Side-chain swaps in a minibinder against a Burkholderiales S9 peptidase

The target is a Burkholderiales protein containing a peptidase S9 prolyl oligopeptidase catalytic domain. The site is an exposed beta strand and the helices and loops around it, where a 77-residue minibinder pairs its own first strand with the target's. All structures and effects on binding here are computed predictions, not measurements.

Target sequence, possibly one domain of the protein: MLLVHGGPWVRGNHWAWQAEPQFYASRGYLVLEVDFRGSAGYGSRHLRAGDKQWGLKMQDDLDDALAWAVKEGLADPRRVCIVGASYGGYAALMGLSRGNVACAVASLGPTDLAKLTSRHWSDVDEESLNFSLPRRLGDPVADAALLAANSPLRLVDKLQAPLLLAYGERDQRVPLAHGTELRDALTAAGRPPEWVVYPGEGHGFYKWEHRRDHWQRIEAFLAQHLAPKN

Starting binder: GDPELEDAMVIRIWFPNPRNPRLGILFTLEIRRNGYITESSAEVFGDPTPADRANALADLRRLVRRDNARTRRRRAQ

In silico complex, binder last:
């Protein structure tokens, strides 16, 4: 499986043991993580190489890492799921749209990038909205076409393989509308996703019952769609 | 920026130890865009023995040798 960190402009992967990738590995999955362009901890050029590259060079790095794993005989290209939360949820949807994976799990993922640049649709602070996001994600006016072209909501015709969507009901960073609009568009296209919304949750699942349900749904989804082909 | 990072990508691979699935293995690889693996490490989690660590390191070295040999063939074409 390809596990994509959130942020994205943070050090998403560490040199030490982590609970999430170890959990999937304990279930028999090979877990691939990538420090794609825009990840922190590799110098400012690596970080800035992700500027305005959502769905572009940041996604190409994920594809290149997967292609490498297939070349090495570590992954079967027909049995790969892309999985992530927040930015990783976005990247899971974009990976699915590229046709290089068998399934996707997208949790808390933005589907309409313009909503991330809007105070009406996101709780980001004013410095991020006015300075950081226009440079690193895209200017809401000058880059409007770029943001639209790289929004999963505009790529529904390319989202053909199995998809699990999970959202928090009260998410103010990535509001539920990201999920419901994509779900409704896929349903109208005859391809309803697996769908869950956790009551009272924001941009993260904090209640044990919700985290357990989320993991159980992911495990069942992976087992269903990554079963060995004889 | 940094020439050492400019041409490199870090990949982490987590998988169950094939000899004892209760143990976890982590390979960390630094792969340049020319295809060569320039740095690598292996860690084993879940109370590994010295033999468990030695086996994981041997598997990593085999992977690195195979990948770098494939890269050499591709660049020679």

Each design is made from the current lead and compared with it, beginning with the starting binder. Every swap is in the binder.

Q: What does Leu5→Thr do in the opening loop?

A: Computed binding stays about level, so the lead is unchanged. Leu5 rests against target Tyr42, while the smaller threonine meets target Arg45 instead, apparently an even trade.

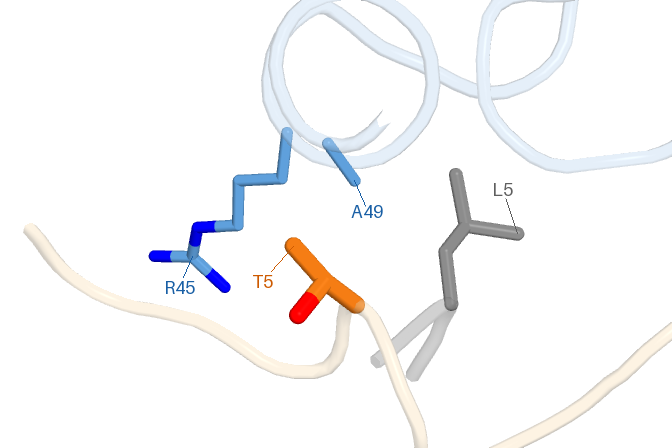
Leu5→Thr near target Arg45 and Ala49, with the old binder laid onto the new pose, the old side chain gray, the new one orange and target residues blue. These views use one predicted model apiece and draw its polar contacts as dashes; only those that persist from model to model count as bonds in the text.

Q: How does Ile31→Phe fare in the second strand?

A: Computed binding goes down, and Ile31 stays. Both side chains lie against target Trp68, but contacts shift elsewhere. Binder Ile13, Phe15 and Pro16 gain packing, Met9 and Ile11 lose some, and Arg12 loses its hydrogen bond to target Tyr42. The larger ring may change how the first strand sits.

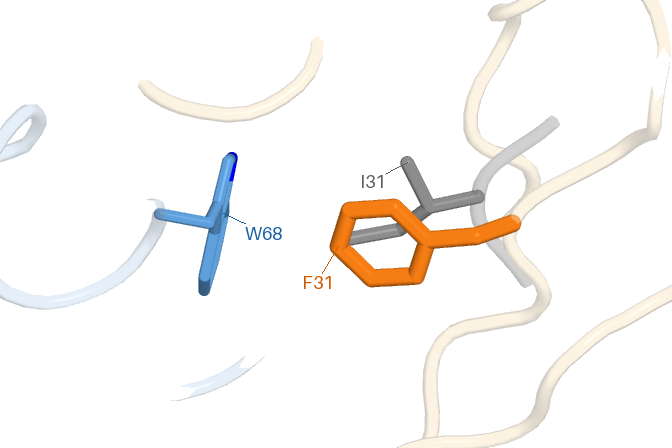
Ile31→Phe beside target Trp68.

Q: What follows from Met9→Tyr in the first strand?

A: The swap lowers computed binding and is dropped. Methionine fits against target Val34 and Ala65, whereas tyrosine only grazes these and their neighbors. Binder Arg12 also loses its hydrogen bond to target Tyr42. A flexible chain probably suits this spot better than a rigid ring.

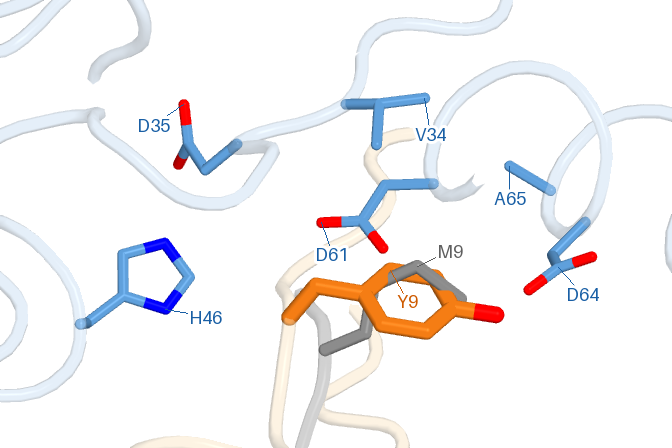
Met9→Tyr among target Val34, Asp35, His46, Asp61, Asp64 and Ala65.

Q: What about Pro16→Arg, farther along that strand?

A: Computed binding goes up, and this design becomes the current lead. Proline touches target Ala25; arginine lies against target Ser26 and hydrogen-bonds to its backbone. Proline cannot donate a hydrogen bond, so the new bond may explain the gain, which comes despite a lost salt bridge between binder Asp67 and target Lys71.

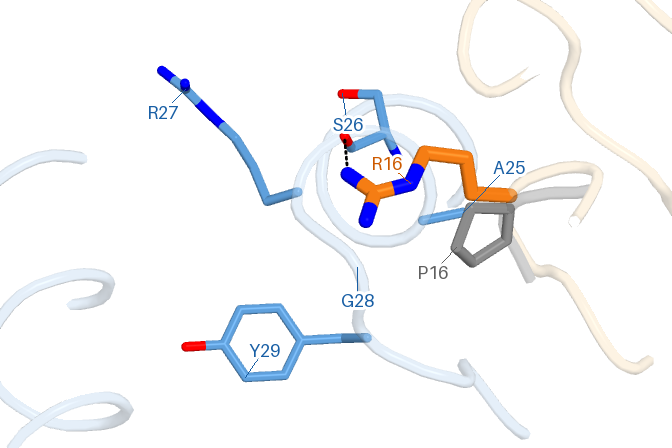
Pro16→Arg with target Ala25 through Tyr29.

Q: What does Arg74→Lys do in the binder's helix?

A: Computed binding hardly moves, and Arg74 stays. Arginine sits near the similarly positive target Lys71, while lysine makes no lasting contact. Any repulsion relieved seems minor.

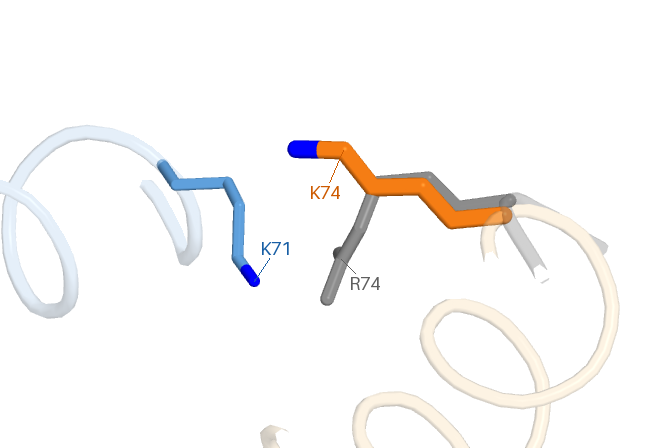
Arg74→Lys with target Lys71.

Q: How does Arg66→Asn fare in the same helix?

A: There is little change in computed binding, so the lead keeps Arg66. Arginine forms a salt bridge with target Glu72 and a hydrogen bond to its backbone, and asparagine forms neither. Binder Arg70 also pairs with that glutamate, which may cushion the loss.

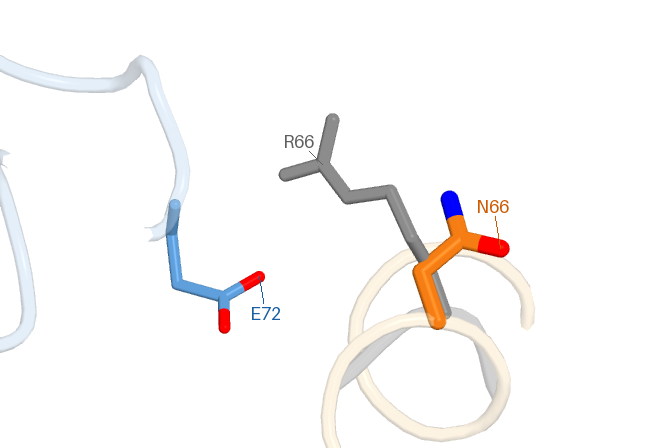
Arg66→Asn with target Glu72.

Q: What happens with Phe45→Ala in the third strand?

A: Computed binding holds about steady, and the swap is not kept. In the current lead the ring only brushes target Gln22, while alanine sits against target Trp17. A large side chain seems unnecessary here.

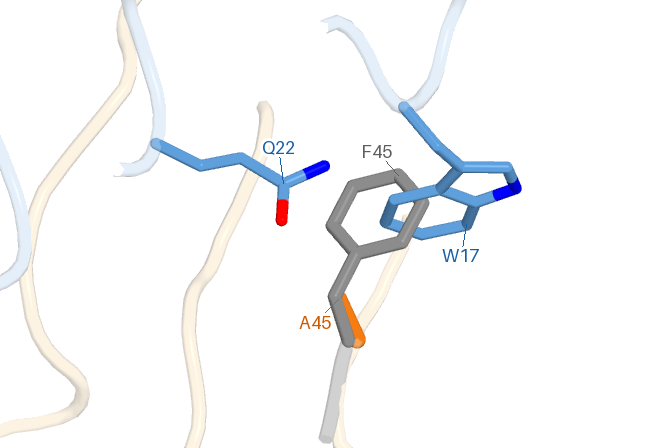
Phe45→Ala with target Trp17 and Gln22.

Q: What is the effect of Arg33→Pro, in the loop after the second strand?

A: Computed binding falls, so Arg33 remains. Although near the positive target Arg37, arginine makes salt bridges to target Asp61 and Asp64. Proline has no stable contact. The lost charge pairing, a constrained loop or both could be responsible.

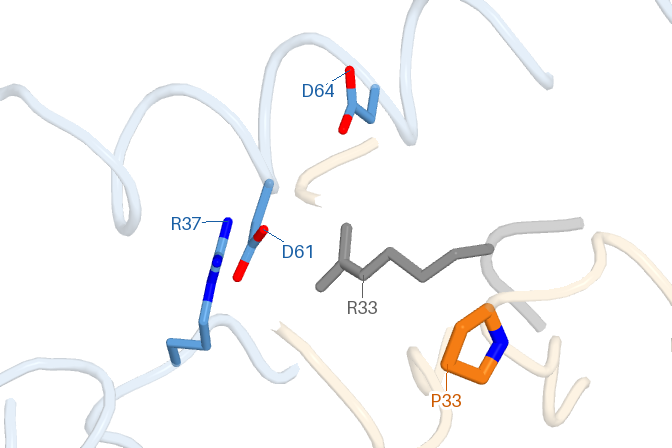
Arg33→Pro with target Arg37, Asp61 and Asp64.

Q: What does Arg12→Asn do in the middle of the first strand?

A: It takes computed binding down and is set aside. The backbone hydrogen bond with target Glu33 survives, but the salt bridge to target Asp35 and the hydrogen bond to target Tyr42 disappear. Asparagine probably lacks the reach and charge for this acidic patch.

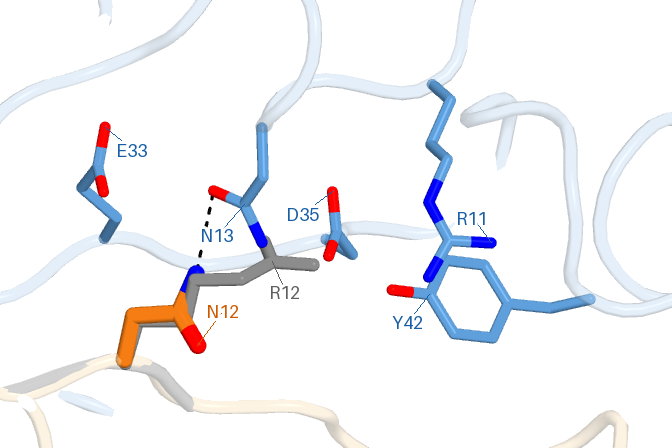
Arg12→Asn with target residues including Glu33, Asp35 and Tyr42.

Q: How does Asp67→Lys fare in the helix?

A: Computed binding goes down, leaving the lead as it is. Aspartate hydrogen-bonds to target Trp68 but sits near the negative target Glu72. Lysine merely leans on the tryptophan, and binder Arg66 loses its bond to that glutamate's backbone. The lost hydrogen bonds seem to outweigh any relief from charge repulsion.

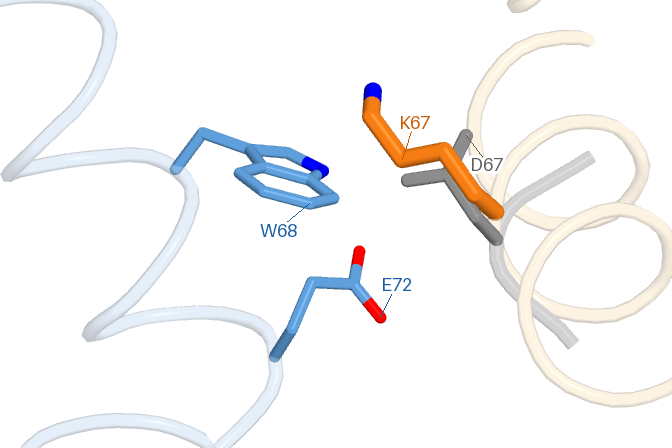
Asp67→Lys with target Trp68 and Glu72.

Q: Back in the first strand, what comes of Arg12→Tyr?

A: Computed binding drops, and Arg12 stays. Tyrosine keeps the backbone pairing, lies against target Asn13, His14, Glu33 and Asp35, and hydrogen-bonds to target Asp35 and Tyr42. Like asparagine, however, it forms no salt bridge, which suggests that positive charge matters more here than extra contact.

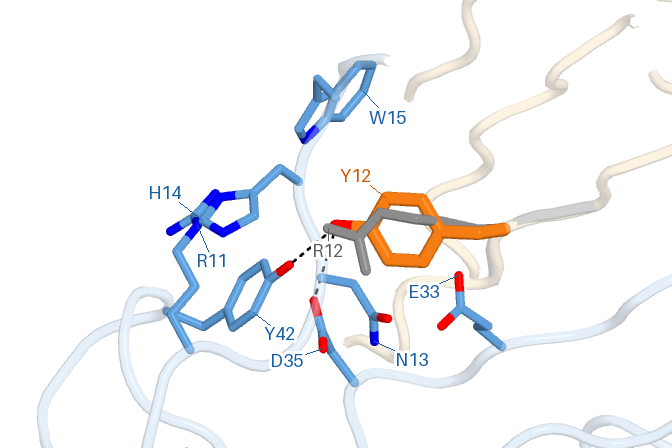
Arg12→Tyr with target residues including Asn13, His14, Glu33, Asp35 and Tyr42.

Q: What does Ile31→Ser do in the second strand?

A: This design has lower computed binding and is not kept. Isoleucine covers part of target Trp68, while the small, polar serine makes no lasting contact, probably leaving the ring more exposed.

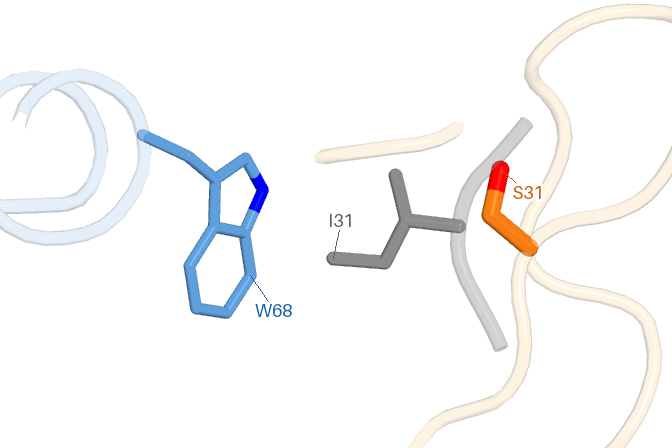
Ile31→Ser with target Trp68.

Q: What about Ile37→Phe, in a binder loop?

A: Computed binding goes down, so Ile37 remains. Phenylalanine settles against target Trp68, which isoleucine only skims. But binder Ile31 loses its contact with that ring, and binder Arg33 loses its salt bridge to target Asp64. The added bulk may displace better-placed neighbors.

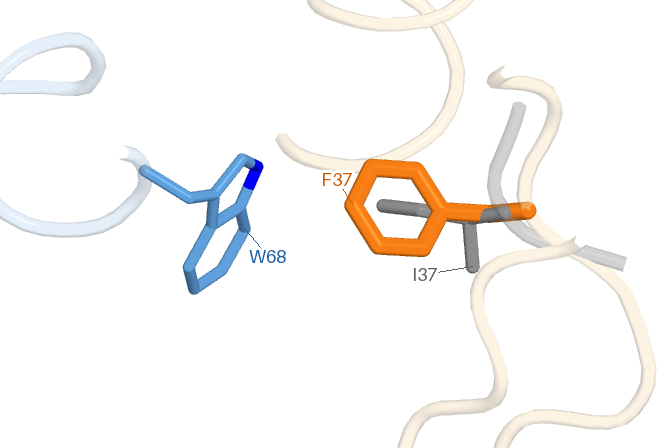
Ile37→Phe with target Trp68.

Q: What happens with Glu4→Ile in the opening loop?

A: Computed binding is much the same, and the lead keeps Glu4. Neither side chain engages the target consistently, which probably explains the indifference.

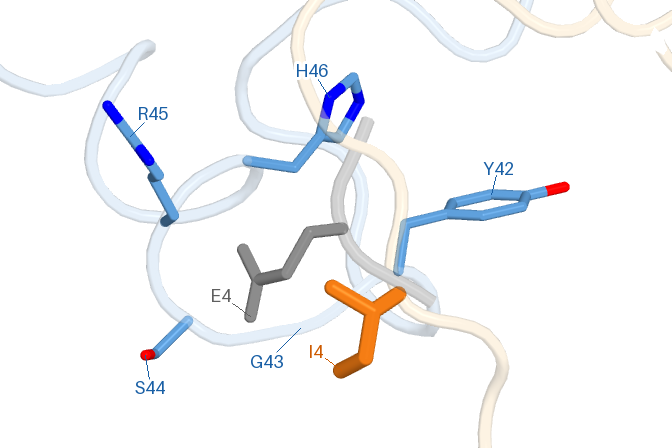
Glu4→Ile with target Tyr42 through His46.

Q: How do Asp7→Leu in the opening loop and Ile31→Phe in the second strand fare together?

A: Computed binding goes up, and both swaps enter the current lead. Aspartate has no regular partner, whereas leucine nestles against target Tyr42 and His46. Phe31, like isoleucine, lies on target Trp68.

Elsewhere, binder Arg12 gains a salt bridge to target Glu33, and binder Met9 and Leu63 gain packing on target Val34 and Trp68, respectively. Binder Arg12, Arg33 and Arg66 each give up a polar contact. Since Phe31 alone lowers computed binding in the starting binder, Leu7 is a plausible contributor, but neither swap is tested alone in this background, so the gain belongs to the pair.

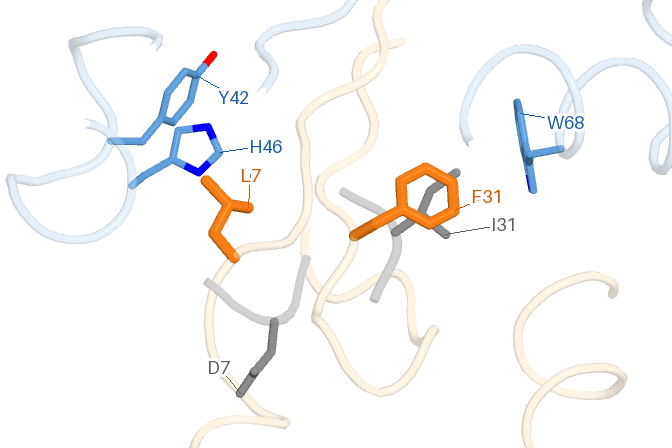
Asp7→Leu and Ile31→Phe with target Tyr42, His46 and Trp68.

Q: What does Leu7→Val do in that loop?

A: It brings computed binding down, so Leu7 stays. Valine still touches target Tyr42 but misses target His46. Binder Arg16 also loses its hydrogen bond to target Ser26, and binder Asp67 loses packing. Leucine's extra length appears useful for spanning the target's rings.

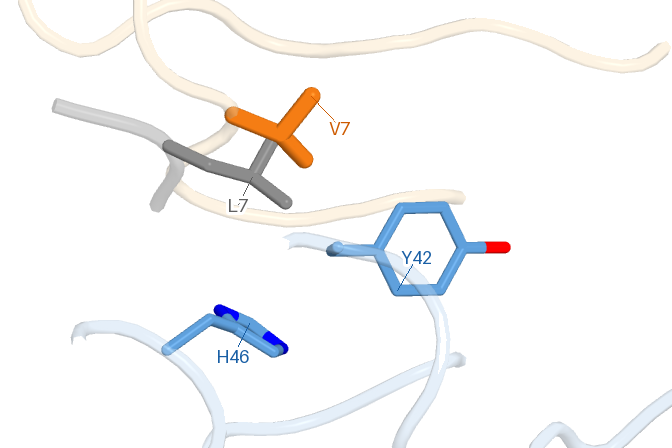
Leu7→Val with target Tyr42 and His46.

Q: How does Arg16→Ser fare in the first strand?

A: Computed binding stays about level, and Arg16 is retained. Serine hydrogen-bonds to the target backbone at Ala25, where arginine uses Ser26. The earlier gain may therefore reflect having a hydrogen-bond donor, or simply removing proline, more than arginine's charge or length.

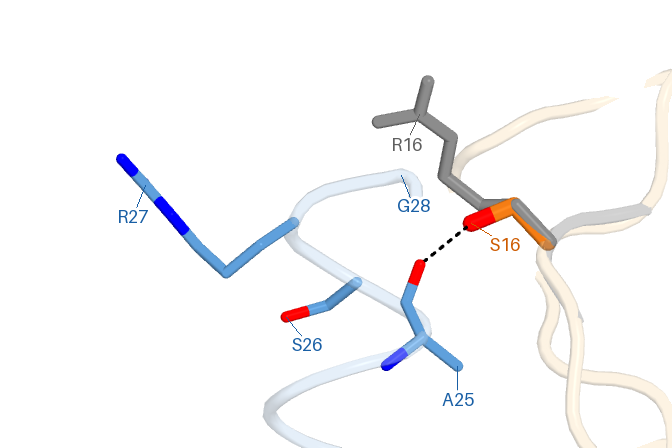
Arg16→Ser with target Ala25 through Gly28.

Q: What follows from Asp67→Ser in the helix?

A: Computed binding goes up, making this design the current lead. Serine keeps the hydrogen bond to target Trp68 without placing a negative charge beside target Glu72. Binder Arg66 regains its bond to that glutamate's backbone, and binder Leu63 reaches target Leu74. Taken with the lysine result, this suggests that removing the negative charge helps provided the hydrogen bond survives.

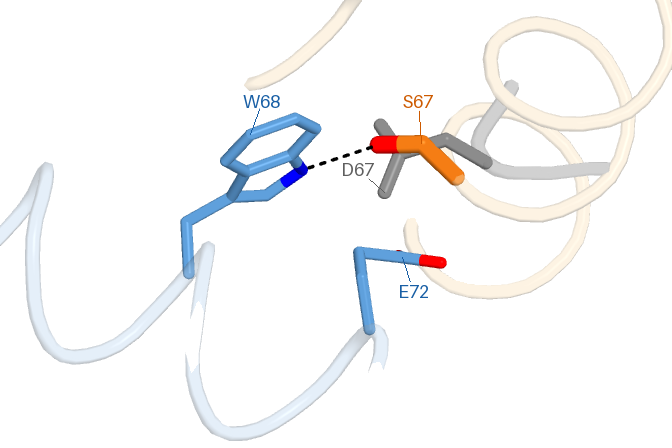
Asp67→Ser with target Trp68 and Glu72.

That design is the best overall. It carries Asp7→Leu, Pro16→Arg, Ile31→Phe and Asp67→Ser. Its computed binding is far above the starting binder's, and its interface is predicted with confidence.

Final binder: GDPELELAMVIRIWFRNPRNPRLGILFTLEFRRNGYITESSAEVFGDPTPADRANALADLRRLVRRSNARTRRRRAQ

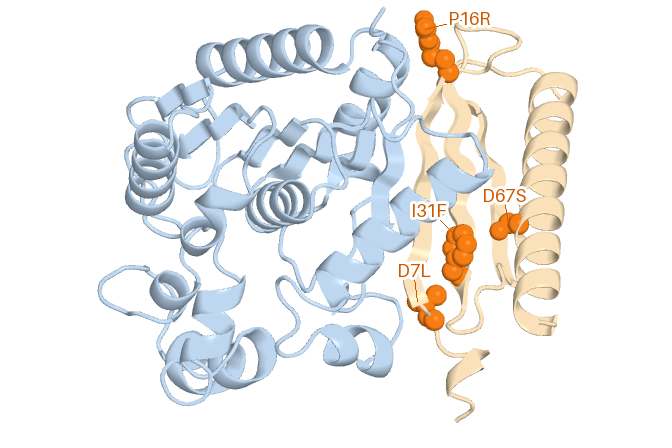
The whole final complex, with the target pale blue, the binder pale orange and side chains that differ from the start as orange spheres.

Against this target, the predictions favor a paired strand whose backbone at binder Val10, Arg12 and Trp14 bonds to target Asp35, Glu33 and Val31. Along it, they prefer a long, positive arginine at binder position 12 and a flexible methionine over tyrosine at 9. Position 16 accepts arginine or serine in place of proline, although Arg16 holds no steady contact in the final model. In the preceding loop, position 7 suits a hydrophobic side chain long enough to reach target Tyr42 and His46.

The other center of the modelled interface is target Trp68, surrounded by the binder's nonpolar Ile11, Ile13, Leu29, Phe31 and Leu63. Here the predictions favor a small, neutral hydrogen-bonding residue at binder position 67 and a hydrophobic one at 31, where phenylalanine is not shown to beat isoleucine on its own.

They disfavor serine at binder position 31, phenylalanine at 37 and lysine at 67. Proline at 33 is also disfavored, even though the final design lacks Arg33's salt bridges. The swaps tried at 4, 5, 45, 66 and 74 make little difference to computed binding.